The target is a membrane protein from Vibrio.

Target sequence: MNQRSKKLTWTFVTLLVMFFLFWGAKTYSENYRVKAEKELDHVHGELQVVVDVMNQPYLFPLDNRSLLQNYASFNTSPRFPNLYHAAIDYRVEPGSPVYAVADGVVSFSGEMDGYAGLVVIDHSKESLYSLYGHLSLKSDMVDLGPVKRGDIVGYIAEPSESYGIGTVSHLHFALRLGEKADYSSRGDERWMAGYTERHPIFSGFIDPERFILQTVRWNQS

Starting minibinder sequence: MLSPESEALFSTPEFDEFADRFIRQKASELREAAVRAGASPEAMAELDAQLRFVARAAYRQEVERRR

The predicted pose of the binder on its target:
Amino acid sequence: MNQRSKKLTWTFVTLLVMFFLFWGAKTYSENYRVKAEKELDHVHGELQVVVDVMNQPYLFPLDNRSLLQNYASFNTSPRFPNLYHAAIDYRVEPGSPVYAVADGVVSFSGEMDGYAGLVVIDHSKESLYSLYGHLSLKSDMVDLGPVKRGDIVGYIAEPSESYGIGTVSHLHFALRLGEKADYSSRGDERWMAGYTERHPIFSGFIDPERFILQTVRWNQS
Amino acid sequence: MLSPESEALFSTPEFDEFADRFIRQKASELREAAVRAGASPEAMAELDAQLRFVARAAYRQEVERRR
């Protein structure tokens, strides 16, 4: 086998190896994502005991909902490379009112880097907390302490109020198992995390729209 | 910091036993699925912690039913 044939043979082998490594990584990533989505279904099934003790269904936090970025969306942008969105983002006009989804206790209300205004409500009866981001610091935000389902917690910020909003005004809305005090203020699992390295279900973030619809459906039947 | 009521309910041996039973009975399928998905030991521990939060709601309901 001459030198030219040996060079072509090594090039071909190299391309085959790269092909199998690429397809192997792609297949692994897709299978992991599909299995994580099945685990979300199991977690939501186990949350049925939470729904049984509720007096009222959870509300949606806005009068109108327009999906901007879904829960668990995988990001490849330079800003959030290889991270999952731990919340749902609803496109909504600046100044729009945002509502508490259930009775609870406001455990945070104020400025948070990247969020502009942020509110967190502990729903101890359900062992959940709700998080409401990109609220205006120029408008009233709810005080710490007791809050009722449907109370206004704040108003949507202008995009200029924080670099974390980007160009489209929206609500960043999350539901998470536990209470704010169950989580650290620092690190990957911090209580104000907006993105996660793994599927957010493994950090206790649940699909907010699926959960709220589950509470509505259960209370109608 | 948890409320005094939550601390009284969930920082007890009775809750620990209830939660351990709840996780064993309710979580085996979820844990098996997570293992098949390649979850690390750290991810498995996080799933158990999340189910323990769900167990709080179940336990609160159980306590209310006994009254």

All structures and outcomes here are computed rather than measured, with each shift in binding reflecting how a structure prediction model scores that candidate's interface.

## Candidate 1

Problem: Binder F22 has no steady target contact, while binder A57 rests against target E126. What do F22N and A57R do together?

Solution: Predicted binding is greatly reduced, and no reliable pose emerges. Asparagine may disturb hydrophobic packing, or arginine may crowd the interface, but this candidate cannot separate the two.

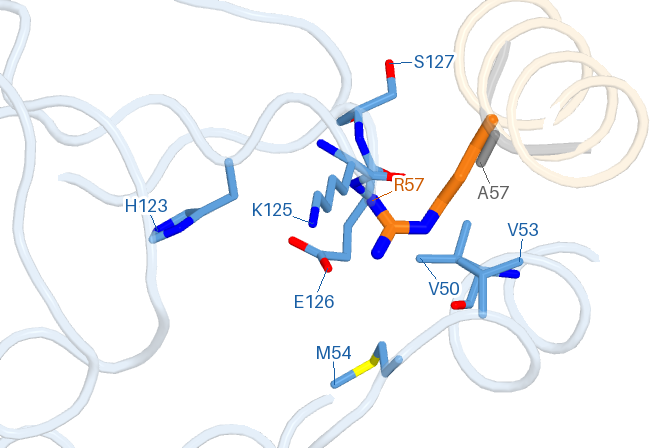
A57R is overlaid on the earlier pose near target V53, K125 and E126, with the old side chain gray, the new one orange and target residues blue. Dashes in these pictures mark polar contacts in a single prediction; the text follows the consensus of the predictions, so the two can differ.

## Candidate 2

Problem: On the binder's third helix, A43 grazes target R198 and Q61 lies against target V53. How does A43T with Q61G fare?

Solution: It scores far below the start and cannot be placed confidently. Glycine removes a contacting side chain and may loosen the helix, though threonine could also contribute.

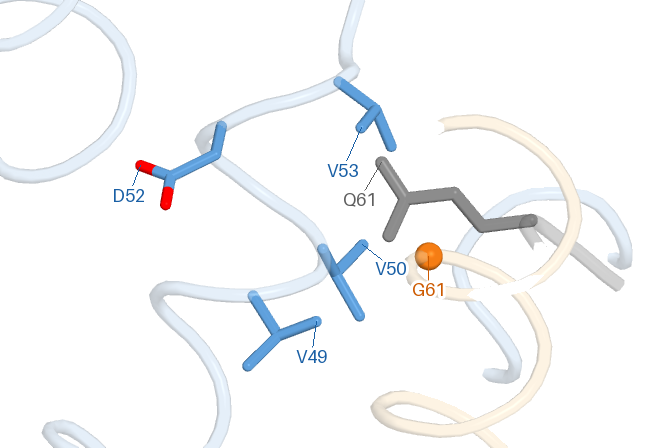
Q61G is shown with target V49, V50, D52 and V53.

## Candidate 3

Problem: Binder F53, in the third helix, nestles among target L177, G178, D182 and Y183, with a backbone hydrogen bond to target S127. What follows from F53V?

Solution: Predicted binding is reduced. The pose is uncertain, but valine is probably too short to cover the surface that the ring does.

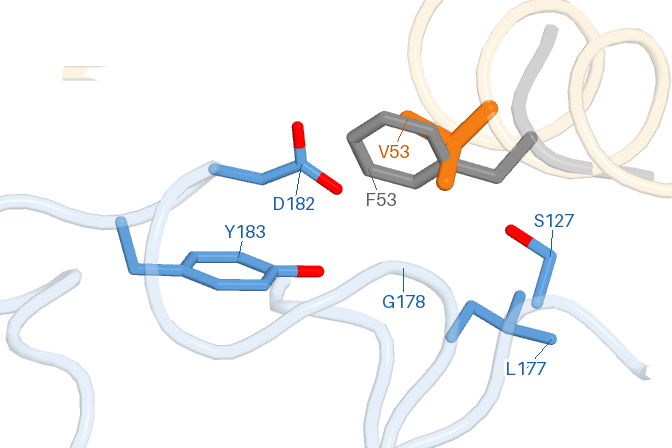
F53V is shown beside target S127, L177 and Y183.

## Candidate 4

Problem: Binder F22, in the second helix, lacks a steady partner on the target. What does F22H do alone?

Solution: The candidate scores far below the start, with no dependable pose. Contacts do not explain this, although the position may need a hydrophobic side chain to support the binder's own packing.

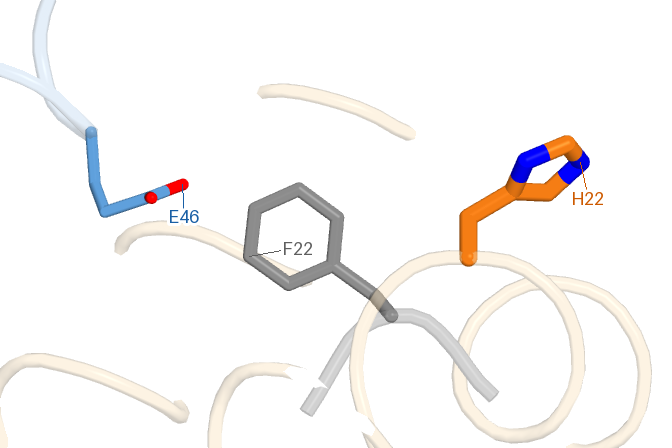
F22H is overlaid on the earlier pose near target E46.

## Candidate 5

Problem: Binder F53 covers the target patch around L177 and Y183, and binder R56 forms a salt bridge with target D182. What happens with F53V plus R56Y?

Solution: Predicted binding is sharply reduced, leaving the placement uncertain. The drop exceeds that of F53V alone, plausibly because neutral tyrosine cannot keep the salt bridge.

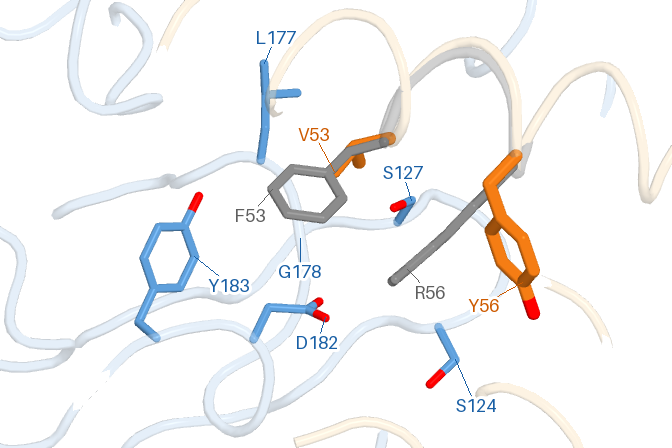
F53V and R56Y are overlaid on the earlier pose near target L177, D182 and Y183.

## Candidate 6

Problem: F53I puts a branched aliphatic side chain where the binder's ring meets target L177, G178, D182 and Y183. How does it compare?

Solution: It scores below the start and has no trustworthy pose. Hydrophobicity alone seems insufficient here without a broad, flat ring.

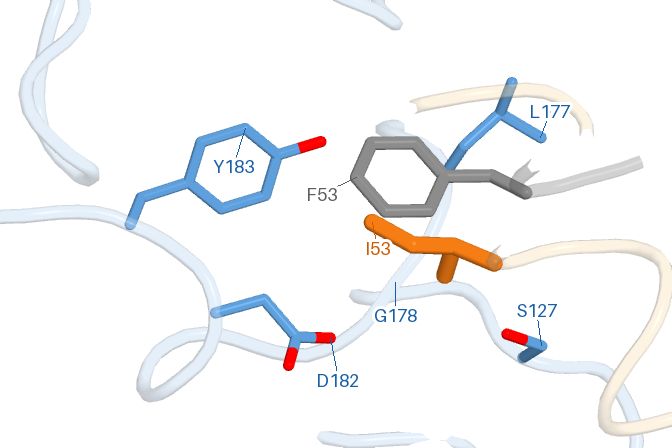
F53I is shown with target L177, G178 and Y183.

## Candidate 7

Problem: Binder K26, in the second helix, just brushes target E46. What is the effect of K26R?

Solution: Predicted binding is improved, making this the best design so far. R26 lightly touches target V49, which hardly explains the gain. Arginine's longer reach and broader charged group may suit this partly acidic target surface.

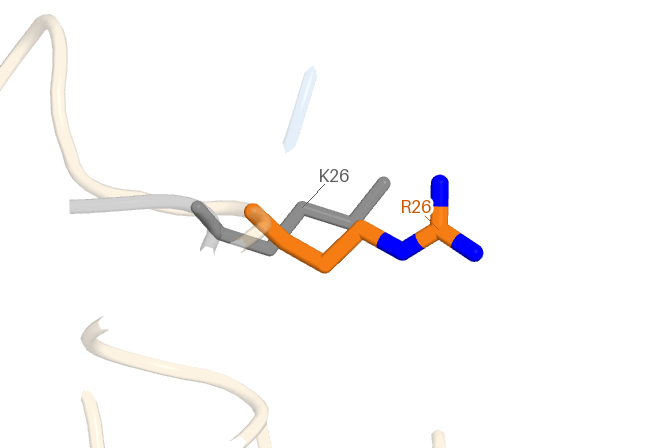
K26R is shown with the old binder laid onto the new pose and no target residue near enough to draw.

## Candidate 8

Problem: With K26R carried forward, binder F53 still sits against target L177, G178, D182 and Y183. What does F53M do?

Solution: This candidate scores far below the best design so far. No confident placement emerges, and flexible methionine probably cannot reproduce the packing of a rigid aromatic face.

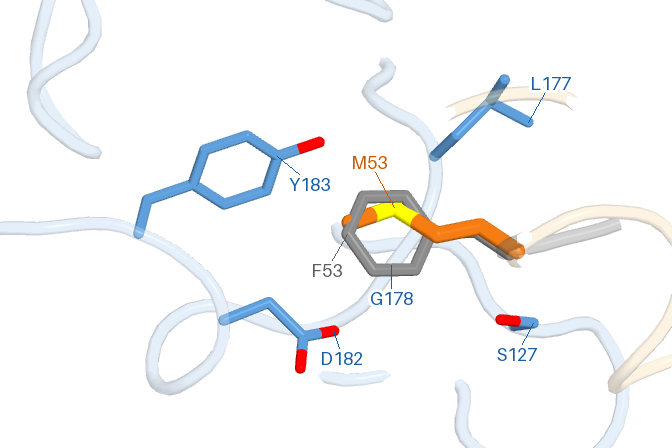
F53M is shown near target L177, D182 and Y183.

## Candidate 9

Problem: Binder A37, late in the second helix, makes no consistent target contact. How does A37Y fare?

Solution: It scores above the best design so far and is kept. Y37 lies against target A36, E37, L40 and F202, apparently covering a largely hydrophobic patch beyond alanine's reach. Elsewhere, binder A34 meets target F202, binder A43 settles against target R198, and binder R60 hydrogen bonds to the backbone of target S124.

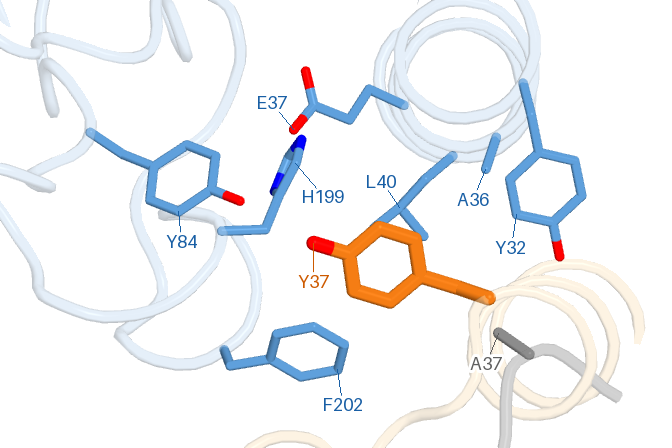
A37Y is shown with target A36, E37, L40 and F202.

## Candidate 10

Problem: Binder D20, in the second helix, has no steady target contact, while binder Q50, in the third, now touches target S203 and G204. What comes of D20R with Q50G?

Solution: Predicted binding is improved, and both changes are carried forward. R20 has no steady partner either, and G50 only grazes target L177. Less bulk might allow a closer fit, or the charge reversal might help, but neither change can be credited alone.

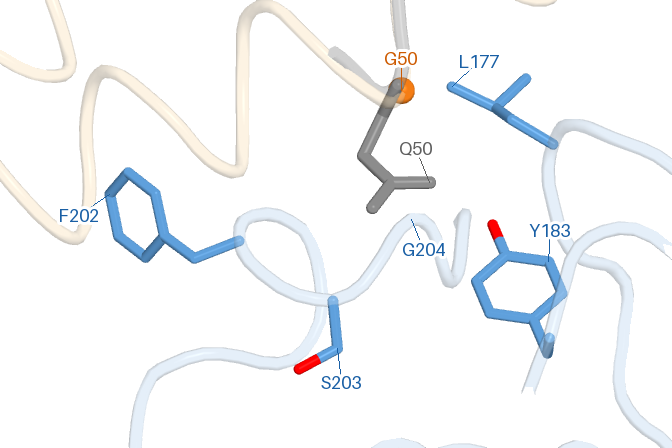
Q50G is shown near target L177, S203 and G204.

## Candidate 11

Problem: F53Y adds a hydroxyl to the binder ring that contacts target L177, G178, D182 and Y183. What is the result?

Solution: Predicted binding is essentially unchanged, so F53 stays. Tyrosine keeps the same packing and the backbone hydrogen bond to target S127, suggesting that the ring is what matters.

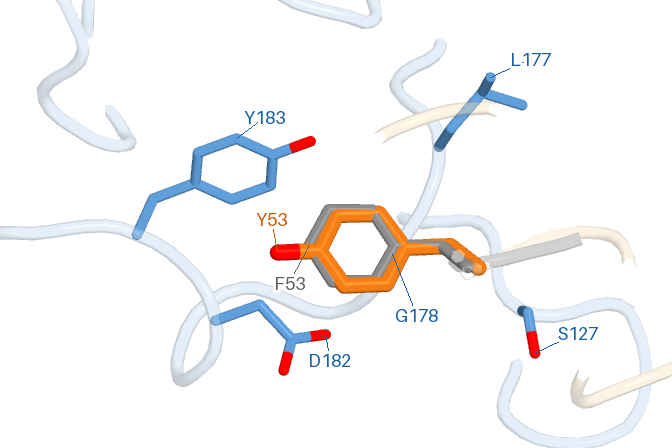
F53Y is shown beside target S127, L177 and Y183.

## Candidate 12

Problem: In the best design so far, binder F22 leans on target V49. What does F22M do?

Solution: The two designs score about level, and F22 is retained. Methionine also reaches target V49, so a nonaromatic hydrophobic side chain appears adequate here.

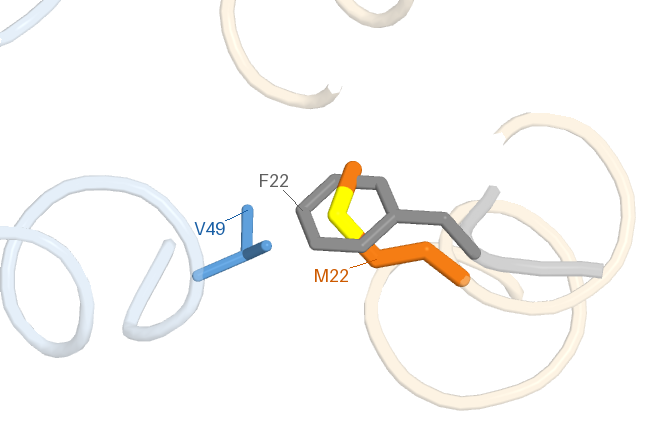
F22M is shown with target V49.

## Candidate 13

Problem: Binder Q61 lies against target V53 and hydrogen bonds to its backbone. How does Q61F compare?

Solution: Predicted binding is greatly reduced, with no reliable pose. Phenylalanine cannot form that hydrogen bond and may be too bulky for the site.

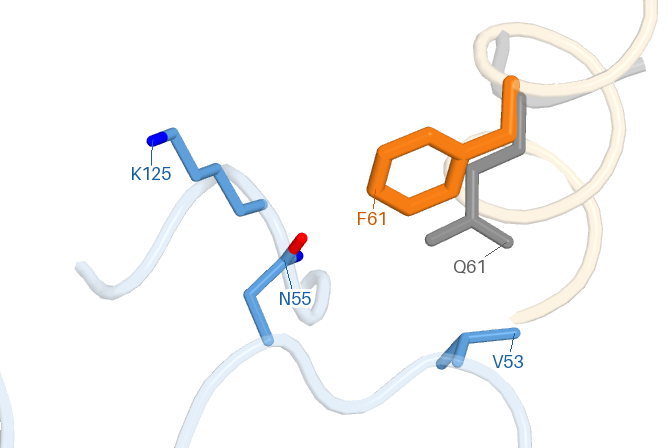
Q61F is overlaid on the earlier pose near target V53, N55 and K125.

## Candidate 14

Problem: Binder L2, in the opening loop, makes glancing contact with target D182. What follows from L2I?

Solution: Predicted binding stays about the same, and the change is not adopted. Isoleucine touches target D182 just as lightly, as might be expected of a similar side chain at the interface's edge.

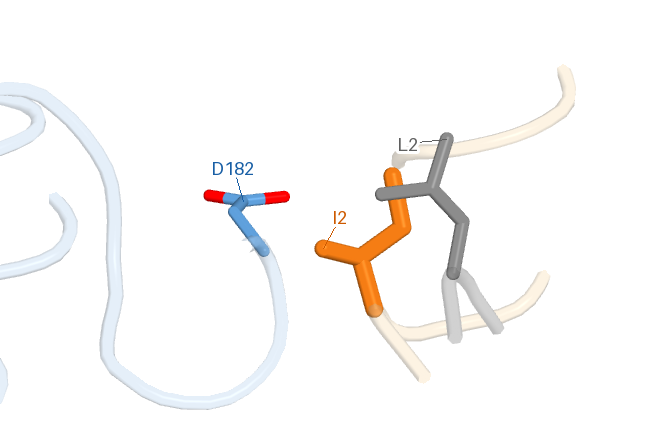
L2I is shown beside target D182.

## Candidate 15

Problem: F22L replaces the binder ring that rests on target V49 with leucine. Where does this candidate score?

Solution: It is roughly level with the best design so far, which stands. L22 has no steady target contact, while binder E46 gains a salt bridge to target R198. Hydrophobic character may matter more at binder position 22 than direct contact does.

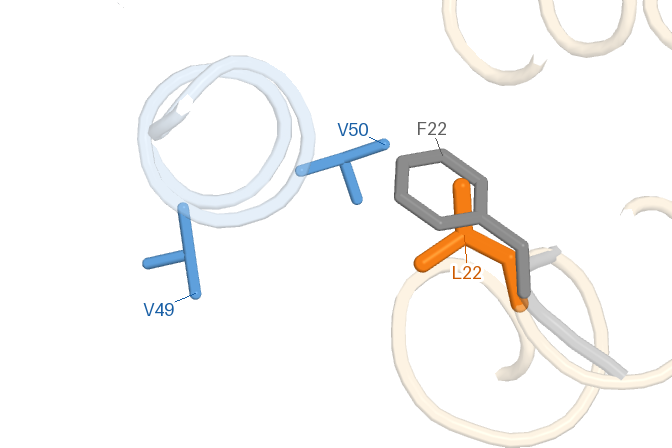
F22L is shown with target V49 and V50.

## Candidate 16

Problem: The binder now carries D20R, K26R, A37Y and Q50G, and its F53 still contacts target L177, G178, D182 and Y183. What does F53V do in this setting?

Solution: It scores far below the best design so far. Valine preserves the backbone hydrogen bond to target S127 but packs only against target G178, pointing to lost side-chain contact as the likely cause.

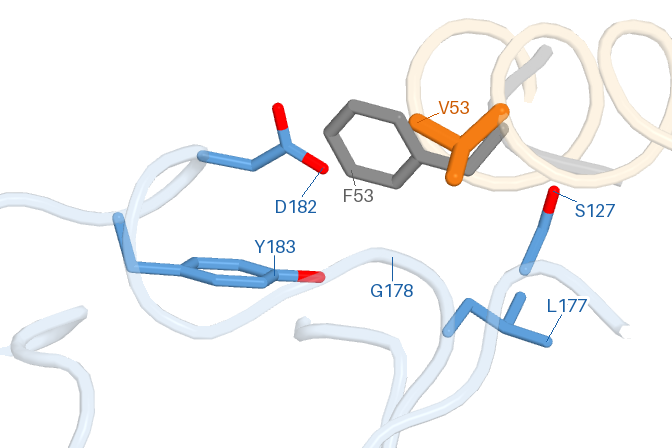
F53V is shown with target S127, L177, G178, D182 and Y183.

## What the predictions favor

The best design overall is candidate 10, which combines D20R, K26R, A37Y and Q50G. It scores far above the start and has a confidently predicted interface.

Final sequence: MLSPESEALFSTPEFDEFARRFIRQRASELREAAVRYGASPEAMAELDAGLRFVARAAYRQEVERRR

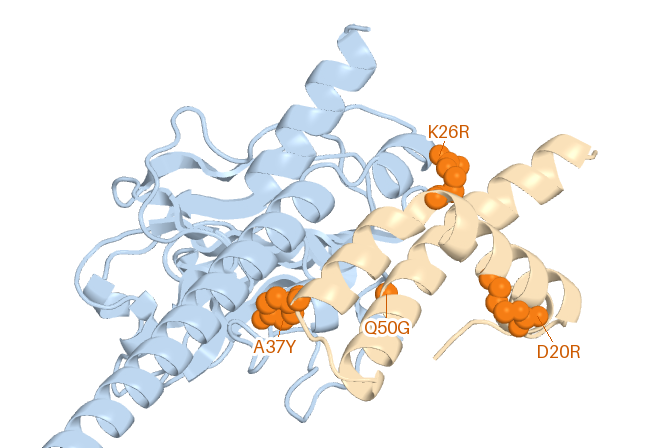
The final complex shows the target in pale blue and the binder in pale orange, with side chains that differ from the start as orange spheres.

The predictions favor an aromatic anchor on each of the binder's two contacting helices. Position 53 needs phenylalanine or tyrosine against target L177, G178, D182 and Y183. Position 37 benefits from tyrosine against target A36, E37, L40 and F202. Hydrophobic packing surrounds them, with binder L30 and A33 on target V43, binder L47 on target I201 and F202, and binder V54 on target V49, V50 and L177.

Arginine is preferred to lysine at binder position 26, where in the final model it meets target V49 and forms a salt bridge with target D52. Binder Q61, hydrogen bonded to the backbone of target V53, appears worth keeping, as does binder R56, paired with target D182. Binder position 22 favors a hydrophobic residue, whether phenylalanine, methionine or leucine. D20R and Q50G are supported only as a pair.

On the binder, the predictions argue against valine, isoleucine or methionine at 53, histidine at 22 and phenylalanine at 61. F22N, A57R, A43T, Q61G and R56Y also warrant caution, though each appears only alongside another change.